Client: My target is a tetratricopeptide repeat protein from Bacteroidota: MKDELNGSLVMVIDRQNPGAAARIGLMGEINIDQNSAHVSFGDLHREIVDANDIRVLKDRSSLYRDLLSKTADIDLGDFKTLFKINMLQDRGDPASILEAYHLLQNNPSAINSATDILSDFQRATQPLHPEALKVFSR

My starting design is a 92-residue minibinder: SKLDRLRSIHARLVAVQRRVVEADDATPEDVRKTAALIEELLREIEDEDDRAEILEARRRLRASGDEETVVRVFATLQRIALEEILELEAAQ

A model of the two together, with the target as the first chain:
């Protein structure tokens, strides 16, 4: 199965060990049947990770609009973190995306606002009909 | 064109906010630039509800130039500018 998320940097948060530090890895093959994906953490360290434990940065344009709509209610520190992440996404190079995930490691309260859970994304974006698959402009 | 002016306003709002966020501080120059951009935006925005939000943002900025006020004012102005830009782009 080919997947547009193959090769993406992701954040792994172990729901079964909430005290463990969030990890950043490179996502490979996604296994829909097992609700999992391969994630490489470098140095030949690879794991099969539950898709409910994998977070992917939100689409850049969606994050920006979401951030702007929440200004009155959001903690200032979280706003600054999300704004910096959005600017790094605008550059789009791998080093910038890695830095965006590092910002989330340092401000975990912003994680839910900045990321989608892979399992939720797959359920929401897997229609039964091919014509429902669309290329979206960023 | 109106679209070009709005894109310019939005880009300059983002640039000032980037400086403020990266510095963790808002300077009098940042406040002056924001105030000028508010007036430019008011010349372009016709929607009465949006205009009311911009005027409230102006009032807040005049009352306080602290970092939190500036950051939240910028976000309001950026949202309004972006929404109008997207509407005009969709009409092309």
């Amino acid at each position: 199965m080919k997947d547009e998320l193959n090769g993406s940097l992701v954040m792994v948060i172990d729901r079964q060990n909430p005290g463990a530090a969030a990890r950043i890895g490179l996502m490979g093959e996604i296994n829909i049947d097992q609700n999992s994906a391969h994630v490489s953490f470098g140095d030949l360290h690879r794991e099969i990770v539950d898709a409910n434990d994998i977070r992917v940065l939100k689409d850049r344009s969606s994050l920006y609009r979401d951030l702007l709509s929440k200004t009155a209610d959001i903690d200032l520190g979280d706003f600054k973190t999300l704004f910096k992440i959005n600017m790094l996404q605008d550059r789009g190079d791998p080093a910038s995306i890695l830095e965006a995930y590092h910002l989330l490691q340092n401000n975990p309260s912003a994680i839910n606002s900045a990321t989608d859970i892979l399992s939720d994304f797959q359920r929401a974006t897997q229609p039964l009909h091919p014509e429902a698959l669309k290329v979206f402009s960023r | 064109s109106k679209l070009d002016r709005l894109r310019s306003i939005h880009a300059r709002l983002v640039a000032v906010q980037r400086r403020v966020v990266e510095a963790d501080d808002a300077t009098p120059e940042d406040v002056r630039k924001t105030a000028a951009l508010i007036e430019e935006l008011l010349r372009e925005i016709e929607d009465e509800d949006d205009r009311a939000e911009i005027l409230e943002a102006r009032r807040r900025l005049r009352a306080s130039g602290d970092e939190e006020t500036v950051v939240r004012v910028f976000a309001t102005l950026q949202r309004i500018a972006l929404e109008e830009i997207l509407e005009l782009e969709a009409a092309q």

How does it sit?

Consultant: The structures and binding outcomes here are all computed, not measured. The binder lays helices 1 and 4 against a largely hydrophobic patch. On helix 1, His10 hydrogen-bonds to target Tyr64, while Gln17, Arg18 and Val21 cover the target helix running from Phe79 to Met87. Binder Asp24 and Glu67 both form salt bridges with target Lys80. Along helix 4, Glu68, Val71, Ala75, Gln78, Arg79 and Leu82 rest on the target, and Arg72 hydrogen-bonds to one of its loops.

Client: Estimate whether Q17I, E68Y and A75Y together improve, impair or maintain binding.

Consultant: They likely impair it severely. Binder Gln17 originally meets target Phe79 and Phe83, Glu68 meets target Leu76, and Ala75 meets target Thr71 and Phe79. The mutant has no reliable pose. Tyrosine may be too bulky for alanine's place, though any of the three substitutions could be responsible.

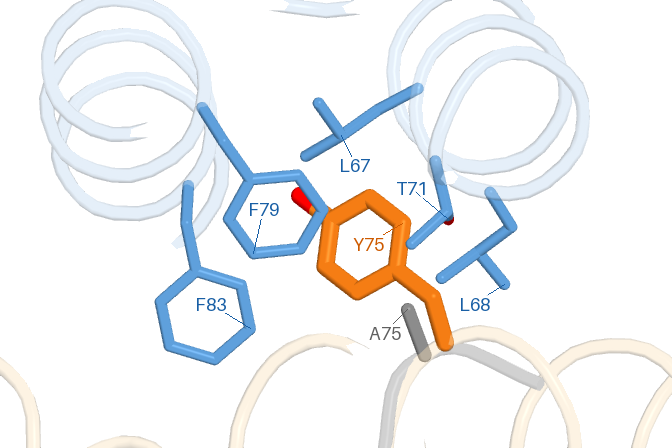
A75Y overlaid on the earlier pose, with the old side chain gray, the new one orange, and target residues including Thr71 and Phe79 blue. In every panel, a dashed line is a polar contact in that particular model; the description keeps to bonds found in a majority of the models.

Client: Should E22Q be considered a gain-of-binding mutant?

Consultant: No, predicted binding is about the same. Glu22 on binder helix 1 only grazes target Met87. Neutral glutamine settles against it, but binder Gln17 loses touch with target Phe79. The starting design remains the running best.

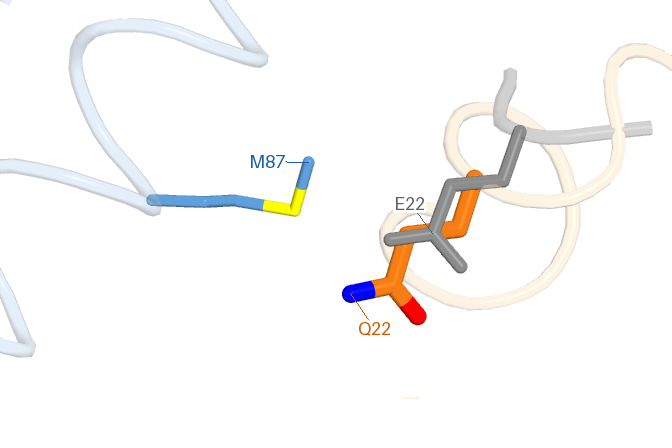
E22Q beside target Met87.

Client: Do R18P, R79F and L82A compromise recognition of the target?

Consultant: Yes, predicted recognition suffers greatly. Binder positions 18 and 82 let go of target Met87 and Tyr64, respectively. The pose shifts, and the new phenylalanine reaches beyond target Leu68 across the hydrophobic patch, while binder His10 loses its hydrogen bond. Proline may also distort helix 1, but its effect is not isolated.

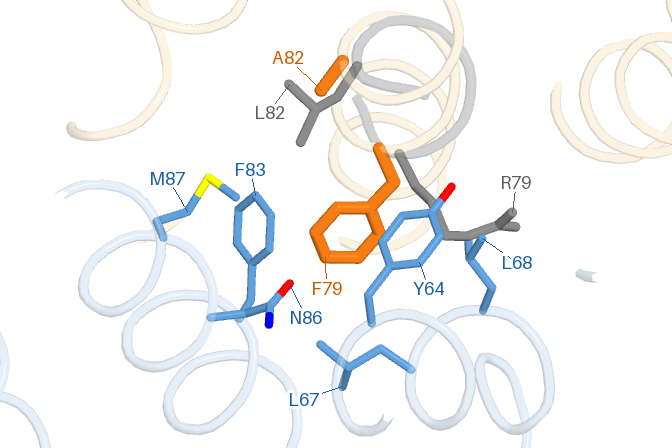
R79F and L82A, with the old binder overlaid on the new pose, near target Tyr64, Leu68 and Phe83.

Client: Does Q78M improve, impair or maintain binding?

Consultant: It likely improves it. Gln78 on binder helix 4 rests on target Leu68, and methionine keeps that contact while adding target Tyr64. A flexible nonpolar chain probably suits these neighbours better than an amide. Binder Gln17 stops packing against target Phe79, as does binder Arg72 against target Thr71, yet this becomes the running best and Q78M is carried forward.

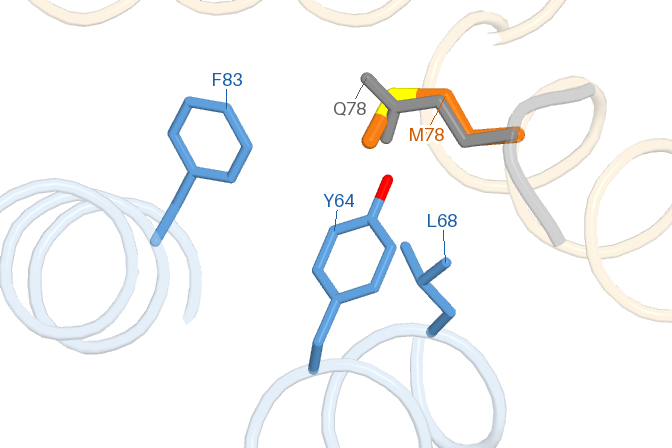
Q78M among target Tyr64, Leu68 and Phe83.

Client: Would adding E68P, A75T and R79A give a gain of binding?

Consultant: No, a large loss is predicted, with no dependable pose. The original helix 4 residues cover target Leu76, Thr71, Phe79 and Leu68. Proline could disturb the helix, branched threonine could crowd the interface, and alanine lacks arginine's reach.

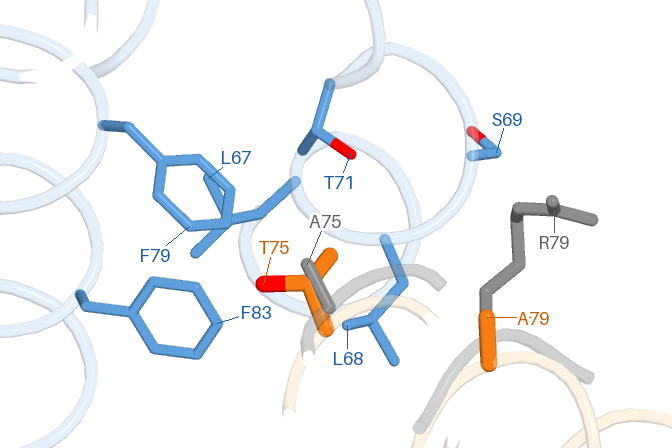
A75T and R79A near target Leu68, Thr71 and Phe79.

Client: Is recognition compromised by Q17M, V21Y and D24Q?

Consultant: Yes, heavily, in the prediction. Binder Met17 adds target Phe79 to its contacts, but tyrosine at 21 trades target Phe83 and Lys84 for Met87. Glutamine at loop position 24 gives up the salt bridge to target Lys80, and binder Met78 slips off target Tyr64. Lost charge pairing and disrupted packing are both plausible causes.

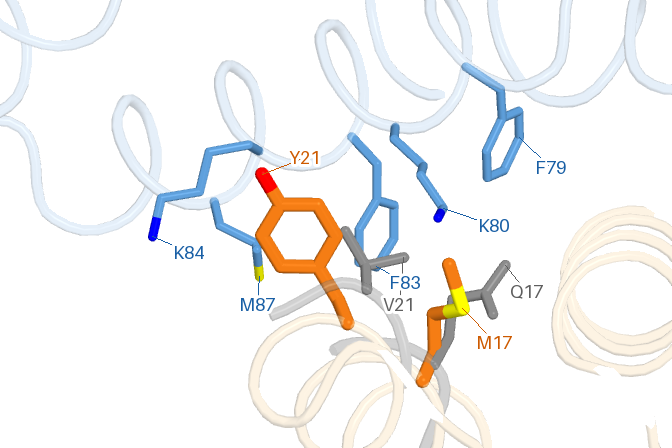
V21Y and Q17M facing target Phe79, Lys80, Phe83 and Met87.

Client: What is your estimate for Q17Y, E68V and R72W?

Consultant: They likely impair binding greatly. In the running best, these positions touch target Phe83, Leu76 and the loop backbone at Thr71 and Ile74. The mutant cannot be placed with confidence. Tryptophan probably cannot reproduce arginine's hydrogen bonds, although the other substitutions may contribute.

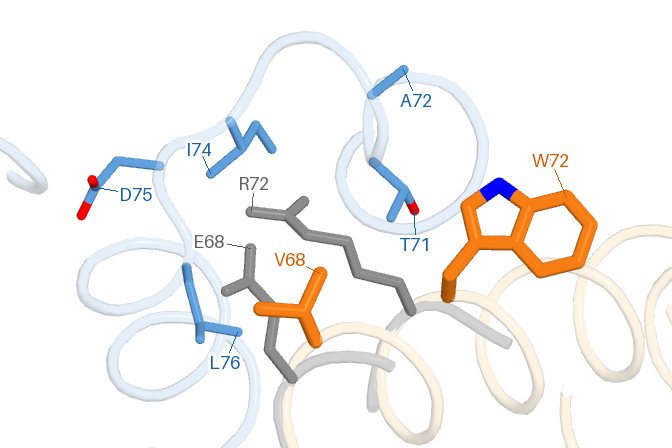
R72W and E68V by target Thr71, Ile74 and Leu76.

Client: Should Q17N count as a gain of binding?

Consultant: No, it is predicted to lose binding. Asparagine still touches target Phe83, as glutamine does, but binder Met78 loses target Tyr64. Shortening this polar side chain may subtly change how the helices settle.

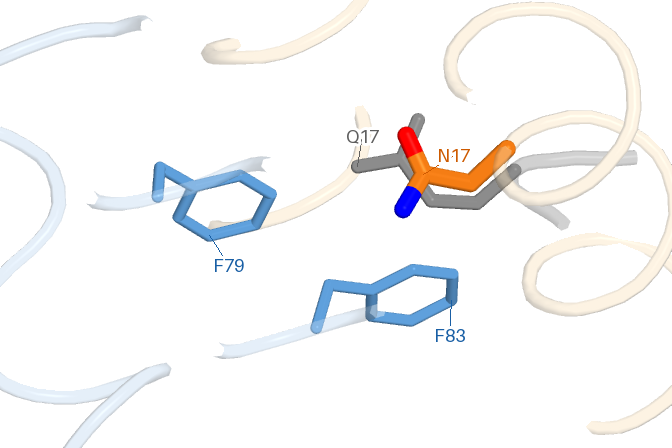
Q17N next to target Phe79 and Phe83.

Client: Does R72S compromise recognition?

Consultant: Yes, predicted recognition falls sharply. Binder Arg72 hydrogen-bonds to the backbone of target Thr71 and Ile74, whereas serine scarcely reaches the loop. As a lone substitution, this suggests that arginine's length and hydrogen-bond donors make it an anchor.

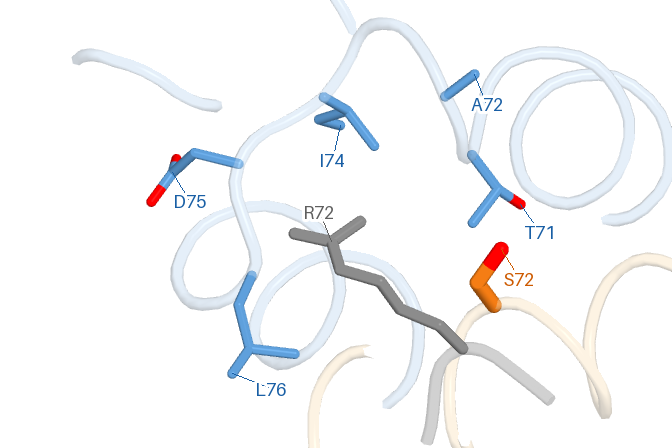
R72S at the target loop containing Thr71 and Ile74.

Client: Estimate the effect of V21T, R72H and L82V.

Consultant: They likely impair binding severely, and no trustworthy pose emerges. Binder Val21 had nestled among target Lys80, Phe83 and Lys84, and Leu82 against target Tyr64. Threonine adds polarity, valine shortens the reach, and histidine replaces the apparent loop anchor, so there are several suspects.

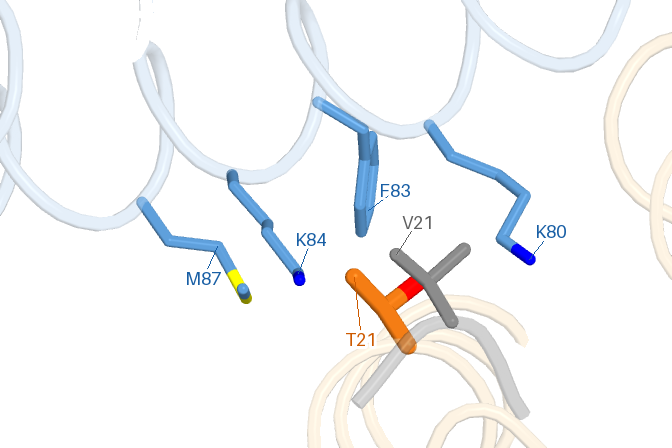
V21T among target Lys80, Phe83 and Lys84.

Client: Do E67P, R72N and A75N make a gain-of-binding mutant?

Consultant: No, binding is expected to drop steeply, and the pose is uncertain. The substitutions remove the acid paired with target Lys80, shorten the side chain holding the target loop, and put a polar group where alanine meets target Phe79. Their individual costs cannot be separated.

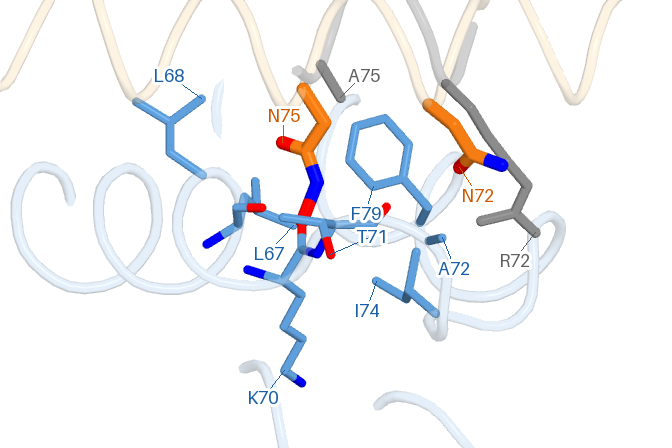
A75N and R72N near target Thr71, Ile74 and Phe79.

Client: Does E67R alone compromise recognition?

Consultant: Yes, the predicted loss is large. Glu67 on binder helix 4 forms a salt bridge with target Lys80, and arginine instead puts a positive charge beside that lysine. Attraction presumably turns into repulsion.

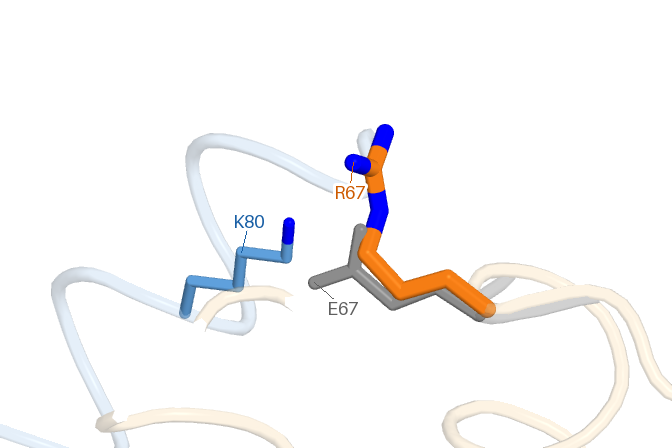
E67R beside target Lys80.

Client: Would H10I, E68V and L82W improve, impair or maintain binding?

Consultant: They likely impair it greatly, leaving no credible pose. Binder His10 and Leu82 both lie against target Tyr64, and Glu68 against target Leu76. Isoleucine cannot make histidine's hydrogen bond and tryptophan may be too large, but neither explanation is tested alone.

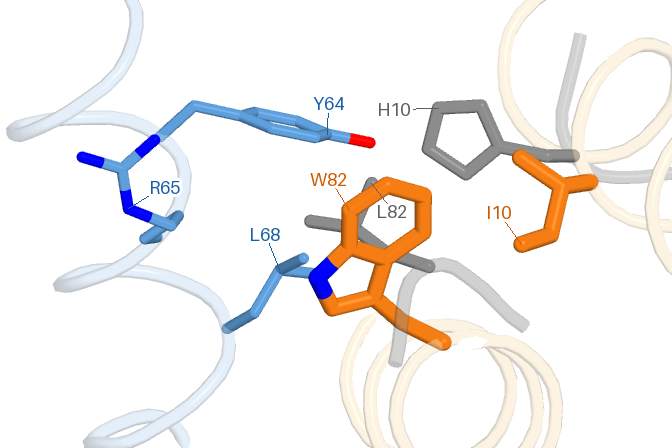
L82W and H10I around target Tyr64, Arg65 and Leu68.

Client: Is V71A a gain-of-binding substitution?

Consultant: No, it brings a large predicted loss. Val71 on binder helix 4 sits against target Leu76 and Phe79, and with alanine there is no reliable pose. Removing two methyl groups probably leaves a gap in an important hydrophobic contact.

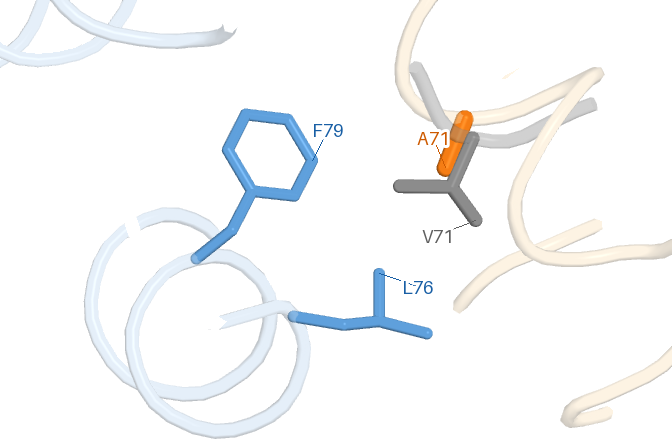
V71A facing target Leu76 and Phe79.

Client: Does R18L compromise recognition?

Consultant: No, predicted recognition is essentially unaffected. Arg18 on binder helix 1 leans on target Met87, and leucine touches both that residue and target Phe83. The extra contact brings no clear benefit, so the running best still carries only Q78M.

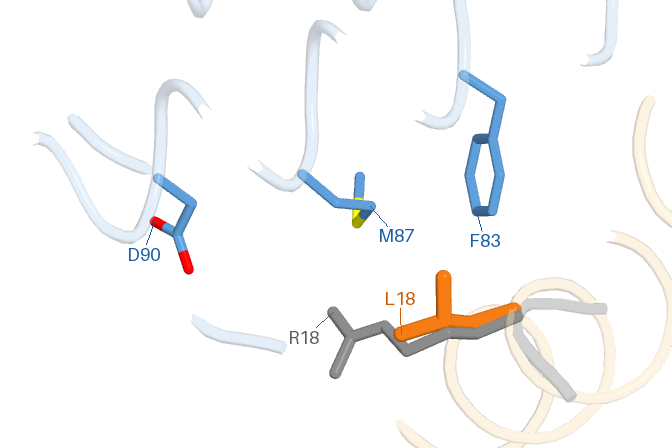
R18L near target Phe83, Met87 and Asp90.

Client: How do you expect V14H, Q17M and V71I to affect binding?

Consultant: They likely improve it. Val14 on binder helix 1 only brushes target Tyr64, Phe83 and Met87, while histidine packs against them. Binder Met17 adds target Phe79, Ile71 keeps valine's contacts and adds target Lys80, and Met78 picks up target Phe83. Fuller packing is a reasonable explanation, though the credit belongs to the group. All three join the running best.

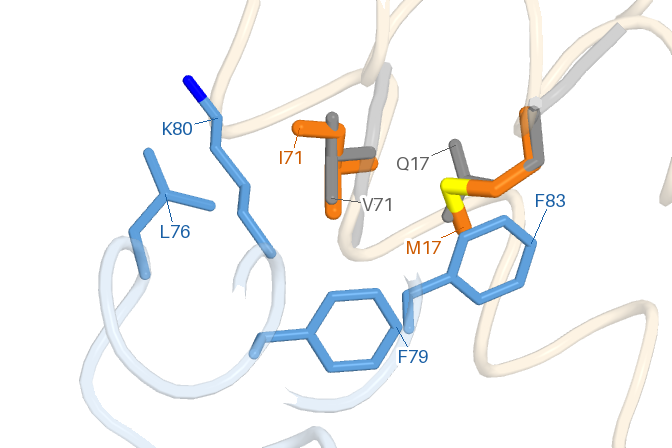
V71I and Q17M with target Leu76, Phe79, Lys80 and Phe83.

Client: Should E48P, F74L and L86E be considered a gain of binding?

Consultant: Yes, a gain is predicted, and all three are carried forward. Leu86 on binder helix 4 hardly reaches target Arg65, whereas glutamate forms a salt bridge with it. Binder positions 48, in helix 3, and 74, in helix 4, make no stable target contact before or after, and Met78 loses target Phe83. The new charge pair is the most visible explanation, but indirect effects remain possible.

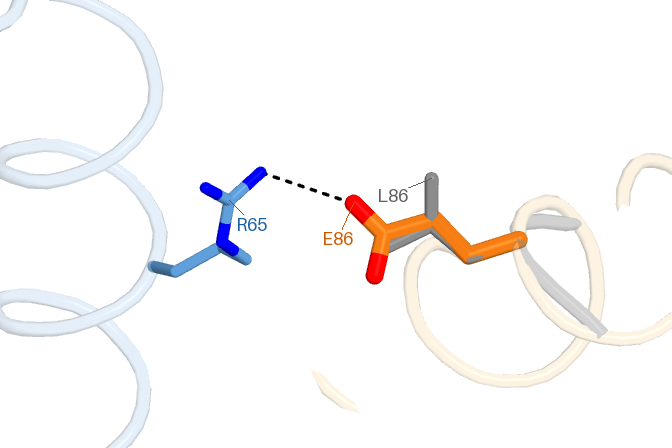
L86E beside target Arg65, with the old binder overlaid on the new pose.

Client: Do H14Y, G65S and E86M compromise recognition?

Consultant: No, predicted recognition is about the same, so the running best stands. Tyrosine, like histidine, meets target Tyr64 and Phe83, and binder loop position 65 stays off the target. Methionine replaces the salt bridge to target Arg65 with packing, and binder Met78 regains target Phe83. These may compensate, so that bridge does not appear essential.

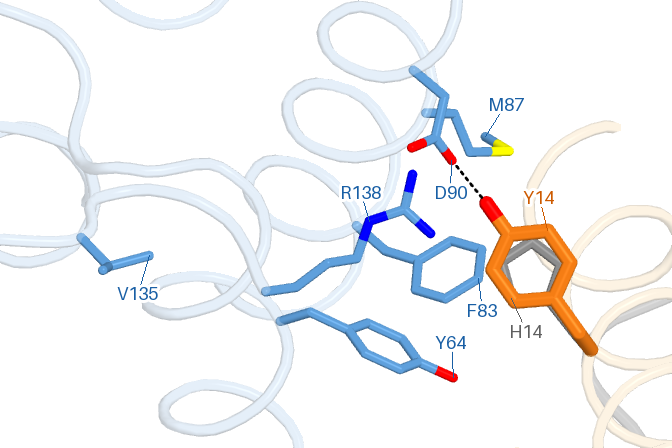
H14Y near target Tyr64, Phe83 and Met87.

Client: Which design comes out best overall?

Consultant: The one carrying V14H, Q17M, E48P, V71I, F74L, Q78M and L86E. It has a confidently modelled interface and far better predicted binding than the start: SKLDRLRSIHARLHAVMRRVVEADDATPEDVRKTAALIEELLREIEDPDDRAEILEARRRLRASGDEETVIRVLATLMRIALEEIEELEAAQ

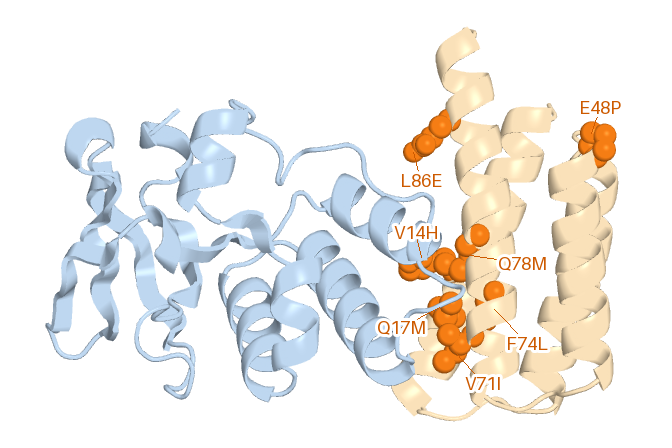
The final complex, with the target pale blue, the binder pale orange and side chains that differ from the start as orange spheres.

Client: What does this target want from a binder?

Consultant: The predictions favor a well-filled hydrophobic centre held by polar anchors. The clearest evidence, from single substitutions, supports binder Arg72 for the target loop backbone, Glu67 for target Lys80, and Met78 for target Tyr64 and Leu68. Binder position 71 needs more than alanine, with valine or isoleucine covering target Leu76 and Phe79.

With less certainty, grouped substitutions favor histidine or tyrosine at binder position 14, methionine at 17, and glutamate or methionine at 86. They also argue for keeping binder His10, Val21, Asp24, Glu68, Arg79, Leu82 and the small Ala75. Binder positions 18 and 22 tolerate leucine and glutamine, respectively.

The predictions disfavor a positive charge at binder position 67, shorter side chains at 17, 71 or 72, and probably prolines in the contacting helices or bulky aromatics at 21 and 75. Extra contacts alone do not ensure better predicted binding, so added packing should leave the anchors in place.